Q: The target is a putative signal transducing protein from Alphaproteobacteria.

Target sequence: MKEVLRTNDPVRLSYAQSLLNDAGIEGVVLDEGMSTLYGGGLPFIKRRLMVVDEDEAEALRLLAEALPEEE

Starting antibody Fv, numbered sequentially along each chain: VH: DVQLQESGPGLVKPSQSLSLTCSVTGYSITGGSYWSWIRQFPGNKLEWMGYIKYDGSTEFNPSLKSRFSITRDTSKNQFFLKLNSVTTEDTATYYCTRLDFRFDIMKFWGQGTSVTVSS VL: DIQLTQTTSSLSASLGDRVTISCRASQDIGDELNWYQQKPDGTVKLLIYYASNLQSGVPSRFTASGSGRDYSLAISNLEQEDIATYFCQQDFTLPRTFGGGTKLEIK

Computed backbone of the complex, before any changes:
């Protein structure tokens, strides 16, 4: 499995999942929990969007194109 | 290519407000990225000040409290820093940055602009 | 806030050398540490993201490792262009924080 996005932004995650689904790519979301024992600040709770190795290149391409406002 | 350029006054008097502009070319600030301000004090210490998201919402370093704001003008593709009630401790080089969409890392940096707070 | 300590503030080496720059976090931050290069003219460039991932366009002589609290950046086969200050930075908690920097000079 390869990581193609890591974000604490639920809108970004939902958008990325929708793009992968539309392209027939299965994405798996892994939660990356914070250490809960001790810390000085508010931890980021990030989610990791994972694809199978074979889909990485296409997924990264689709996520780059999915930023058309970035053009 | 994405380019960021800081601009604004190099000298500000204590108790006044500091205002800086980040002009962005090659990428829309309403795209999927976050946009941040970083400052570097004399002696090299870097401080993350905060960011504005593609939707206009913001998150700030708590150490700046209510003194600091980030706004934007989407028609000019610019975002702005305002820091109120400055002191000599706000003397720094100020950078604007774009965070990468996929990984939220400060990948793209402006050249930096030097600001001195002095009587 | 998470403190990042780069205990070596200045470091001299010769062309072709290998150097290692250390960064220690005040708590476990997993893999959420990045490395930046700041050239003498003030320009800043991302080198490494999430502990060990080499940013596109960065020479492969830059490598990094670490987890938990301890991280390092290694530069092999030093070149003149590597004269810079190197900063670590964490993304684990707000506020994002930086190490104090390590200035590399070529003698």
């Amino acid at each position: 499995m390869k990581e193609v996005l890591r974000t604490n932004d639920p809108v970004r995650l939902s958008y990325a999942q929708s793009l992968l689904n539309d392209a027939g790519i299965e994405g798996v979301v892994l939660d990356e929990g914070m250490s809960t024992l001790y810390g000085g600040g508010l931890p980021f709770i990030k989610r990791r969007l994972m694809v199978v190795d074979e889909d990485e290149a296409e997924a990264l391409r689709l996520l780059a194109e999915a930023l058309p406002e970035e053009e | 290519d994405v380019q960021l350029q800081e601009s604004g006054p190099g000298l500000v008097k204590p108790s006044q407000s500091l205002s800086l502009t980040c002009s962005v070319t090659g990428y829309s600030i309403t795209g999927g990225s976050y946009w941040s301000w970083i400052r570097q004090f004399p002696g090299n210490k870097l401080e993350w000040m905060g960011y504005i998201k593609y939707d206009g919402s913001t998150e700030f370093n708590p150490s700046l409290k209510s003194r600091f704001s980030i706004t934007r003008d989407t028609s000019k593709n610019q975002f702005f820093l305002k820091l109120n009630s400055v002191t000599t401790e706000d003397t720094a080089t100020y950078y604007c940055t774009r965070l990468d969409f996929r990984f939220d890392i400060m990948k793209f940096w402006g050249q930096g602009t030097s600001v001195t707070v002095s009587s | 806030d998470i403190q990042l300590t780069q205990t070596t503030s200045s470091l001299s080496a010769s062309l072709g050398d290998r150097v290692t720059i250390s960064c220690r976090a005040s708590q476990d931050i997993g893999d959420e540490l990045n490395w930046y290069q700041q050239k003498p003219d003030g320009t800043v460039k991302l080198l490494i993201y999430y502990a060990s991932n080499l940013q596109s366009g960065v020479p492969s002589r830059f490598t990094a490792s670490g987890s938990g609290r301890d991280y390092s950046l290694a530069i092999s086969n030093l070149e003149q262009e590597d004269i810079a200050t190197y900063f670590c930075q964490q993304d684990f908690t707000l506020p994002r924080t930086f190490g104090g920097g390590t200035k590399l000079e070529i003698k």

A: All structures and binding effects discussed here are computed predictions rather than measurements.

Q: What happens with VH Y34V, VH D104P and VL Y50L?

A: Predicted binding is greatly reduced. Originally, VH Tyr34 hydrogen-bonds to target Asp9, VH Asp104 engages target Thr7 and Arg12, and VL Tyr50 rests against target Arg6. The nonpolar replacements cannot supply those hydrogen bonds or the salt bridge to Arg12. That may explain the loss, but this design cannot be placed reliably on the target.

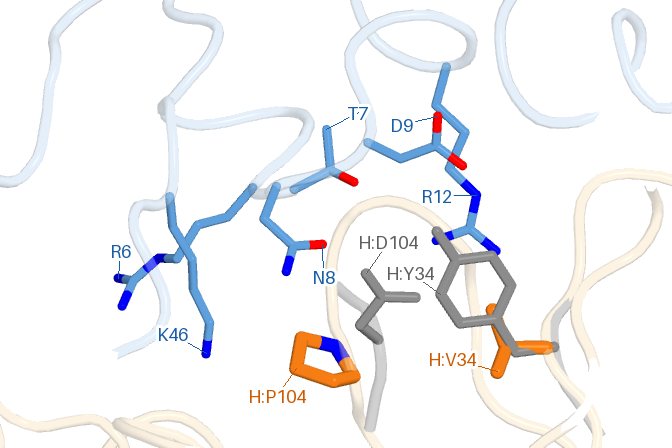
VH D104P and Y34V are overlaid on the earlier pose near target Thr7, Asp9 and Arg12, with old side chains gray, new ones orange and target residues blue. Here and below, any dashes link polar atoms that lie close in one sampled model; a bond that most other predictions lack is treated as absent in the text.

Q: What about VH D100S, VH F101Q and VL F92G on the starting design?

A: This is a better predicted binder and becomes the best design so far. The pose shifts, and VH Ser100 hydrogen-bonds to target Glu69, which the old aspartate may have repelled. VH Gln101 gives up phenylalanine's contact with target Leu5, keeps Arg12 and Leu67, and adds hydrogen bonds to Pro68 and Glu69. VL position 92 only grazes the target either way. Engaging the target's acidic tail probably helps, though no single mutation can take the credit.

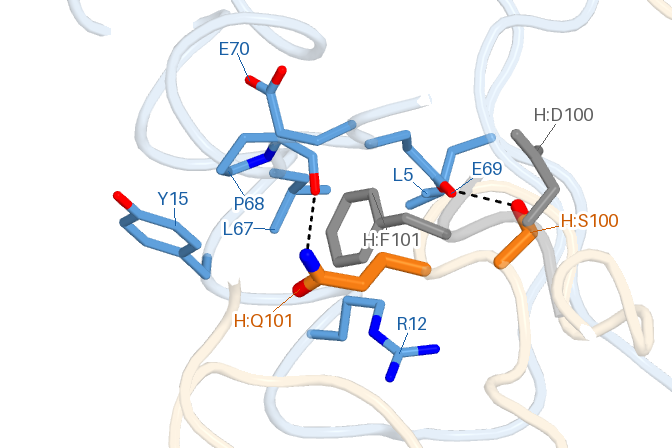
VH F101Q and D100S are shown with target Arg12, Leu67, Pro68 and Glu69.

Q: How does that design respond to VH D104G, VL D28S and VL I29F?

A: There is a large predicted loss, so the mutations are dropped. VH Asp104 hydrogen-bonds to target Thr7 and Asn8 and pairs with Arg12, whereas neither original VL residue makes lasting contact. The new pose is uncertain, but the missing carboxylate is the likeliest cause.

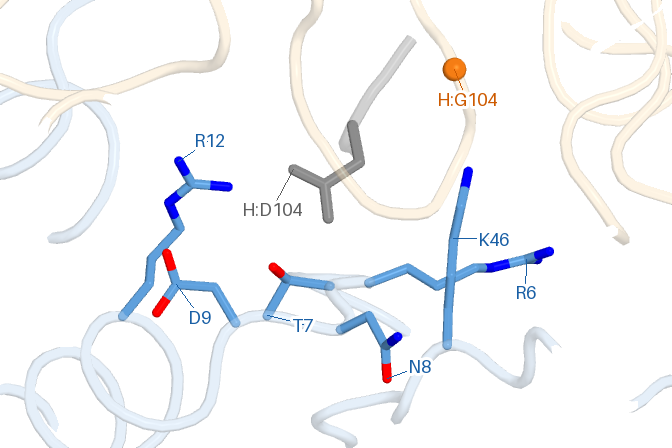
VH D104G is overlaid on the earlier pose beside target Thr7, Asn8 and Arg12.

Q: And VL Y50F alone?

A: It is predicted to be beneficial and is carried forward. Removing the hydroxyl in CDR-L2 costs a hydrogen bond to target Lys46, but the ring stays against target Arg6, which VH Phe103 now also contacts. The ring seems to matter more than the hydroxyl, although the contacts do not fully explain the gain.

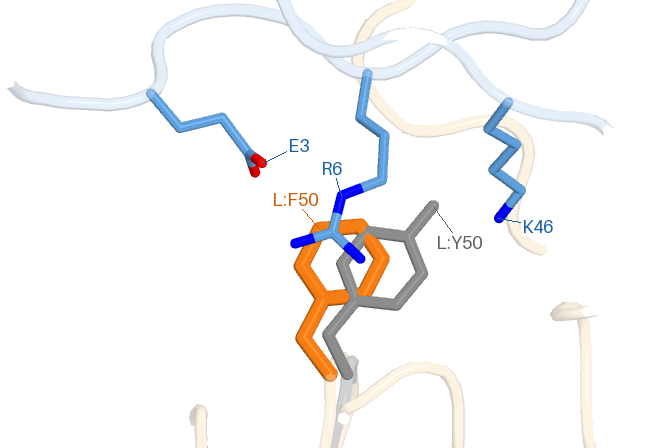
VL Y50F is shown with target Glu3, Arg6 and Lys46.

Q: What does VH F103L do?

A: Predicted binding is essentially unchanged, and Phe103 stays. Leucine loses the ring's packing against target Leu5 and Arg6 but preserves the backbone hydrogen bond to Lys46. New contacts from VH Arg102 to target Leu63 and Ala64 may compensate.

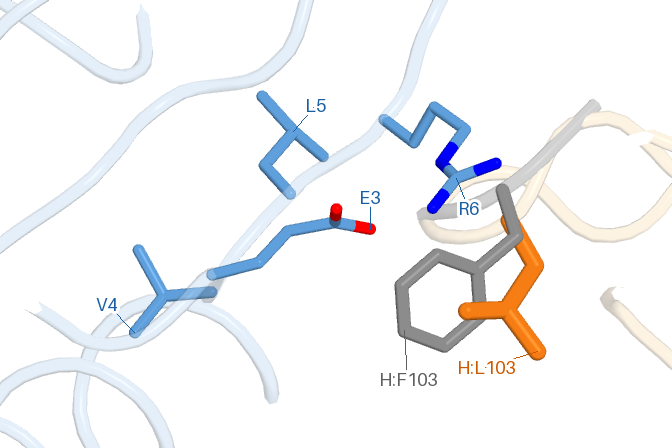
VH F103L is shown beside target Glu3, Val4, Leu5 and Arg6.

Q: How about VH R102G with VL I29L and L94G?

A: The result is a much poorer predicted binder and is set aside. VH Arg102 lies along a target strand, contacting Leu5 and hydrogen-bonding to the Val4 backbone. Glycine retains only the backbone bond to target Arg6 and may loosen CDR-H3. Neither VL position had a stable contact to lose, though those mutations could still contribute.

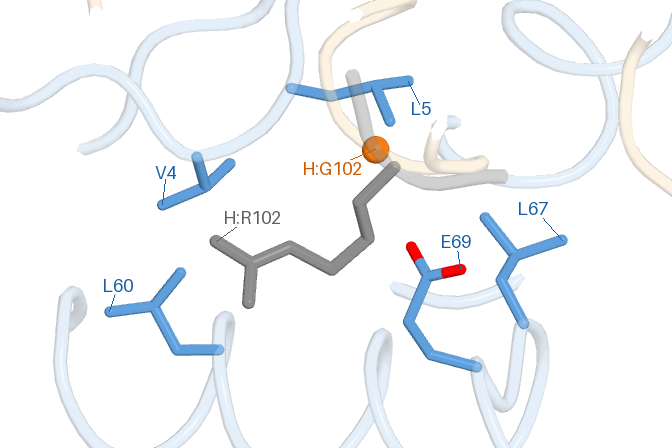
VH R102G is shown with target Val4, Leu5 and Glu69.

Q: What is the effect of VH K107E?

A: Predicted binding is improved, making this the best design so far. Neither lysine nor glutamate at this CDR-H3 position touches the target consistently, so the contacts leave the gain unexplained.

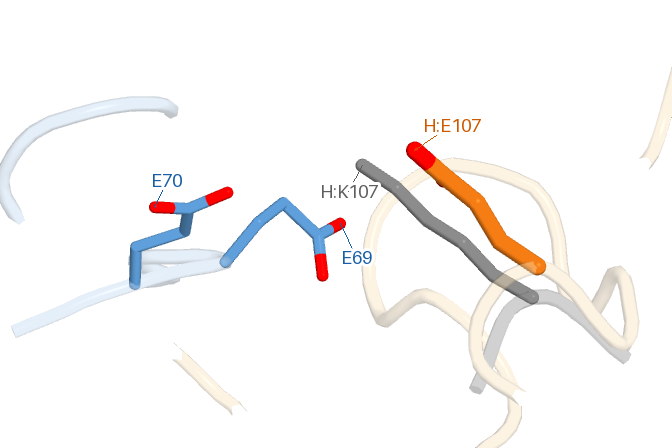
VH K107E is shown with target Glu69 and Glu70.

Q: And VL R96T?

A: It is predicted to be neutral and is not kept. Threonine removes a positive charge near target Lys46, and VL Asp31 gains a salt bridge to target Arg48. However, VL Gly92 loses its backbone bond to target Ile45, so the effects may cancel.

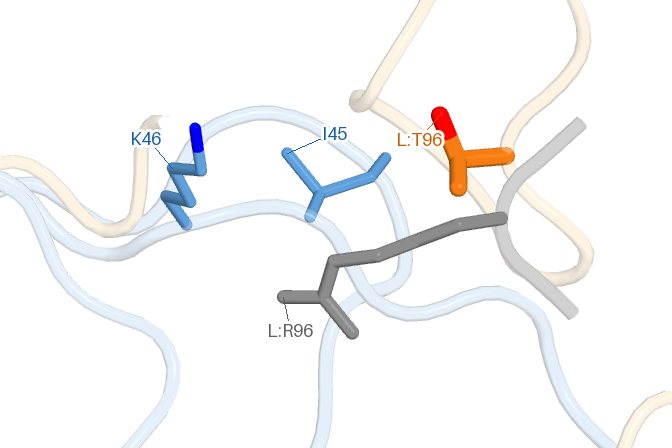
VL R96T is shown near target Ile45 and Lys46.

Q: What comes of VH F103R, VH I105E and VL G92A?

A: Together they are predicted to be strongly deleterious, and none is retained. VH Arg103 keeps the backbone bond to target Lys46 but loses the ring's contact with target Arg6, whose salt bridge to VL Asp31 also disappears. VH position 105 still only brushes Lys46, while VL Ala92 adds contact with target Phe44. Disruption around Arg6 is a plausible cause, but the mutations' effects cannot be separated.

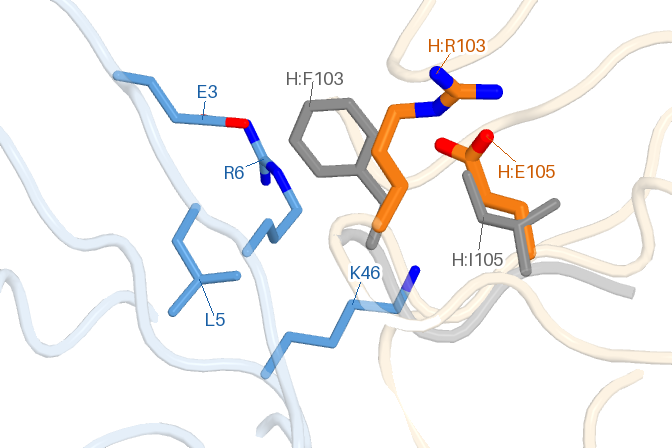
VH F103R and I105E are shown with target Arg6 and Lys46.

Q: What about VH Q101L, VH I105L and VL I29N?

A: They bring a predicted gain, and all three join the best design so far. VH Leu101 loses glutamine's hydrogen bond to target Pro68, but keeps the backbone bonds to Arg12 and Glu69 and now nestles against Glu69 as well as Arg12 and Leu67. The other two positions remain marginal contacts. Leucine may suit the nonpolar parts of these target side chains, though its contribution is not isolated.

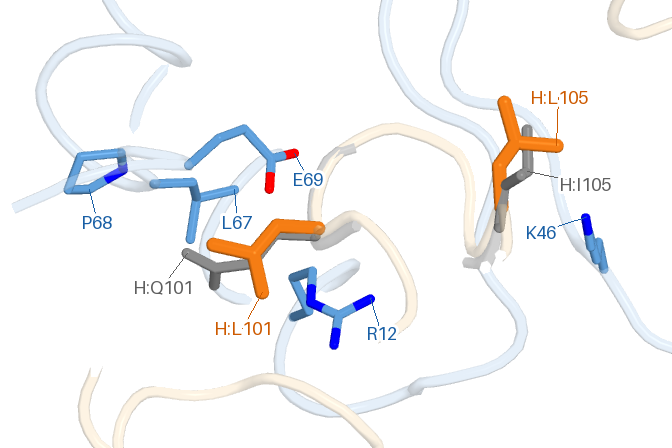
VH Q101L and I105L are shown with target Arg12, Lys46, Leu67 and Glu69.

Q: How does VH L101R fare?

A: Predicted binding is sharply reduced, so leucine stays. Arginine preserves both backbone bonds and still lies against the target's tail, but brings a positive charge close to target Arg12. That repulsion probably outweighs any attraction to the acidic tail.

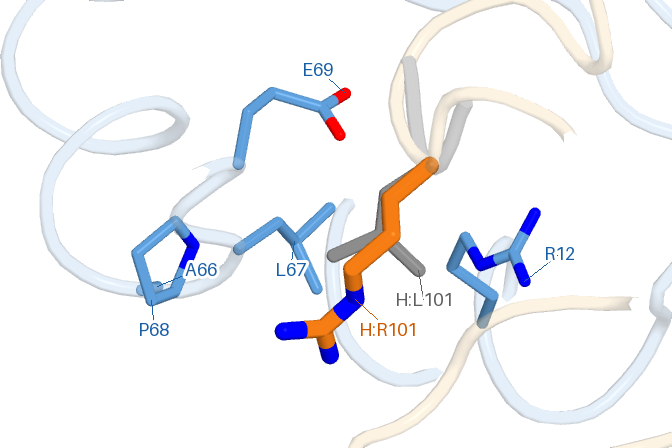
VH L101R is shown among target Arg12, Leu67, Pro68 and Glu69.

Q: What does VL E32Q change?

A: Predicted binding stays about the same, and glutamate is retained. Its salt bridges from CDR-L1 to target Arg6 and Lys46 give way to a hydrogen bond with Arg6 and contact with Phe44. A neutral polar side chain appears sufficient here.

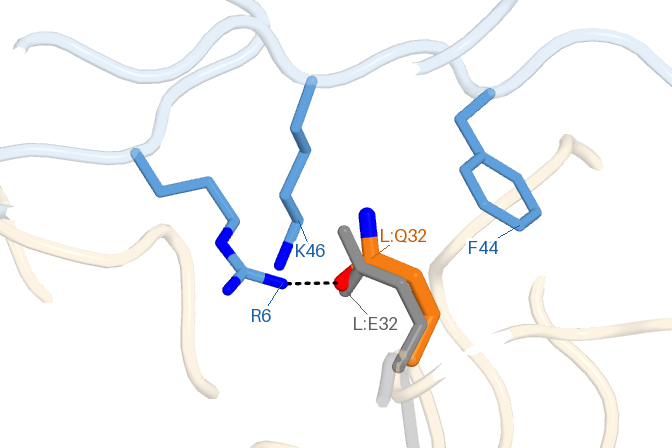
VL E32Q is shown with target Arg6, Phe44 and Lys46.

Q: And VH L101F, which restores the starting residue?

A: It gives a far poorer predicted binder and is discarded. Phenylalanine regains target Leu5 but loses Glu69, and the pose shifts. VH Val2 and Tyr27 also lose contacts with the target's tail. The bulky ring seems to favor an arrangement that holds the tail less well.

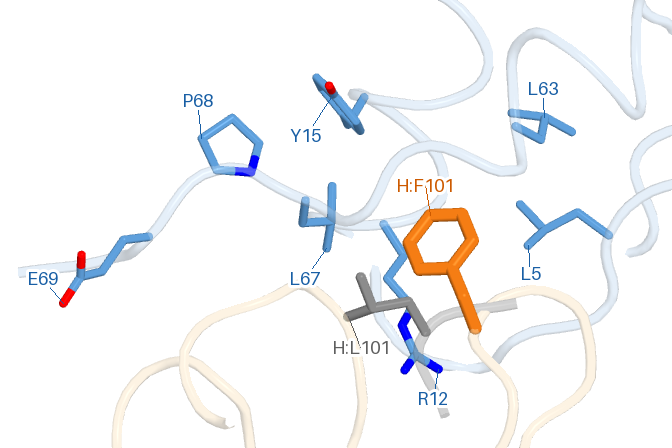
VH L101F is shown with target Leu5, Arg12, Leu67 and Glu69.

Q: What happens with VH Y54N, VL D31Y and VL L94V?

A: A large predicted loss rules them out. VH Asn54 scarcely reaches target Asp9, which tyrosine both covered and hydrogen-bonded. VL Tyr31 forfeits the salt bridge to target Arg6, and VL Val94 contacts target Phe44 instead of Ile45. The two lost polar interactions are the likeliest explanation.

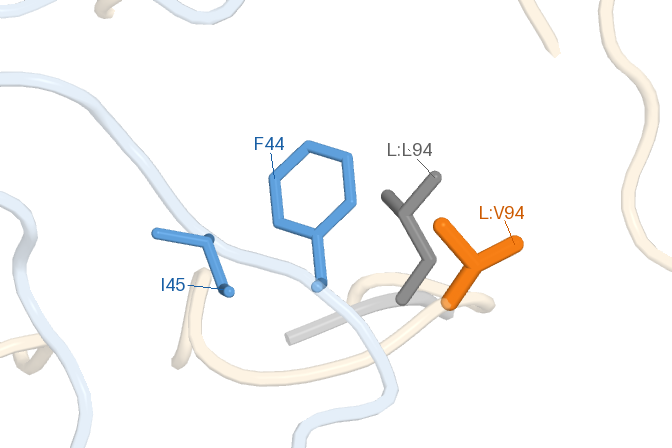
VL L94V is shown beside target Phe44 and Ile45.

Q: How about VH Y34K, VH S100T and VL L94V?

A: These are predicted to be highly deleterious, and the best design so far stands. Beforehand, VH Tyr34 hydrogen-bonds to target Asp9, VH Ser100 makes only glancing contact, and VL Leu94 meets target Ile45. Lysine might pair with Asp9, but it lacks the ring and could repel target Arg12. Without a dependable new pose, that remains conjecture.

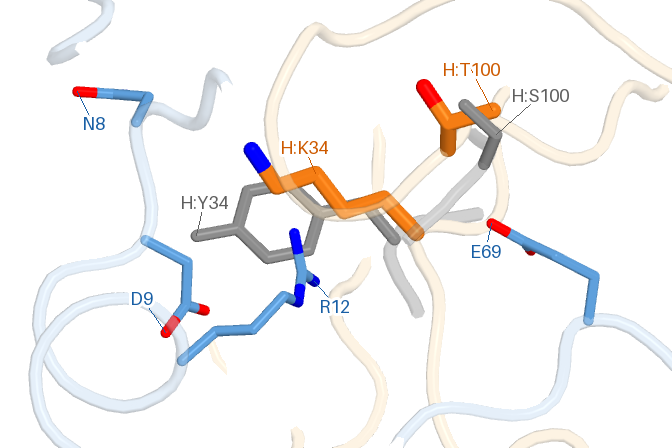
VH Y34K and S100T are overlaid on the earlier pose near target Asp9, Arg12 and Glu69.

Q: Which design is best overall?

A: The one carrying VH D100S, F101L, I105L and K107E with VL I29N, Y50F and F92G. It is a far better predicted binder than the start, with a confidently modelled interface.

Its sequence: VH: DVQLQESGPGLVKPSQSLSLTCSVTGYSITGGSYWSWIRQFPGNKLEWMGYIKYDGSTEFNPSLKSRFSITRDTSKNQFFLKLNSVTTEDTATYYCTRLSLRFDLMEFWGQGTSVTVSS VL: DIQLTQTTSSLSASLGDRVTISCRASQDNGDELNWYQQKPDGTVKLLIYFASNLQSGVPSRFTASGSGRDYSLAISNLEQEDIATYFCQQDGTLPRTFGGGTKLEIK

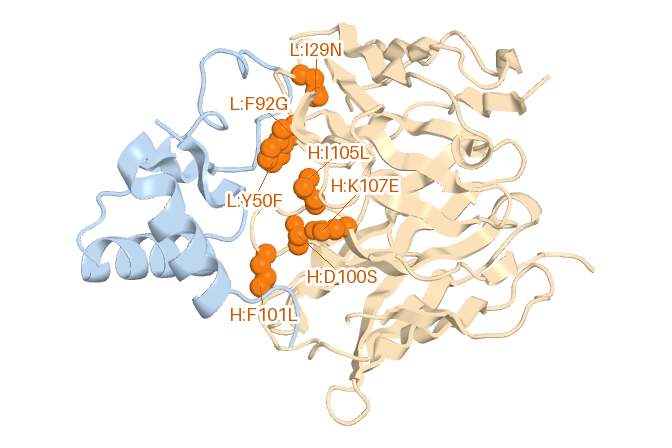
The final complex shows the target in pale blue and the binder in pale orange, with side chains that differ from the start as orange spheres.

Q: What does this target want from a binder?

A: The predictions favor a CDR-H3 that engages the target's strand, Arg12 and acidic tail together. That means a medium-sized, uncharged residue such as leucine at VH 101, VH Arg102 along target Val4 to Arg6, and VH Asp104 bonding to target Thr7 and Arg12. VH 103 accepts phenylalanine or leucine.

Around that core, they favor VH Tyr34 and Tyr54 at target Asp9, VH Tyr27 and Arg98 at the tail, and VL Asp31 and Phe50 at target Arg6, with glutamate or glutamine at VL 32. Several of these preferences rest only on contacts or combined mutations.

The clearest things to avoid are arginine and phenylalanine at VH 101. Combinations that strip polar partners from target Arg6, Asp9 or Arg12 are also predicted to bind much more poorly.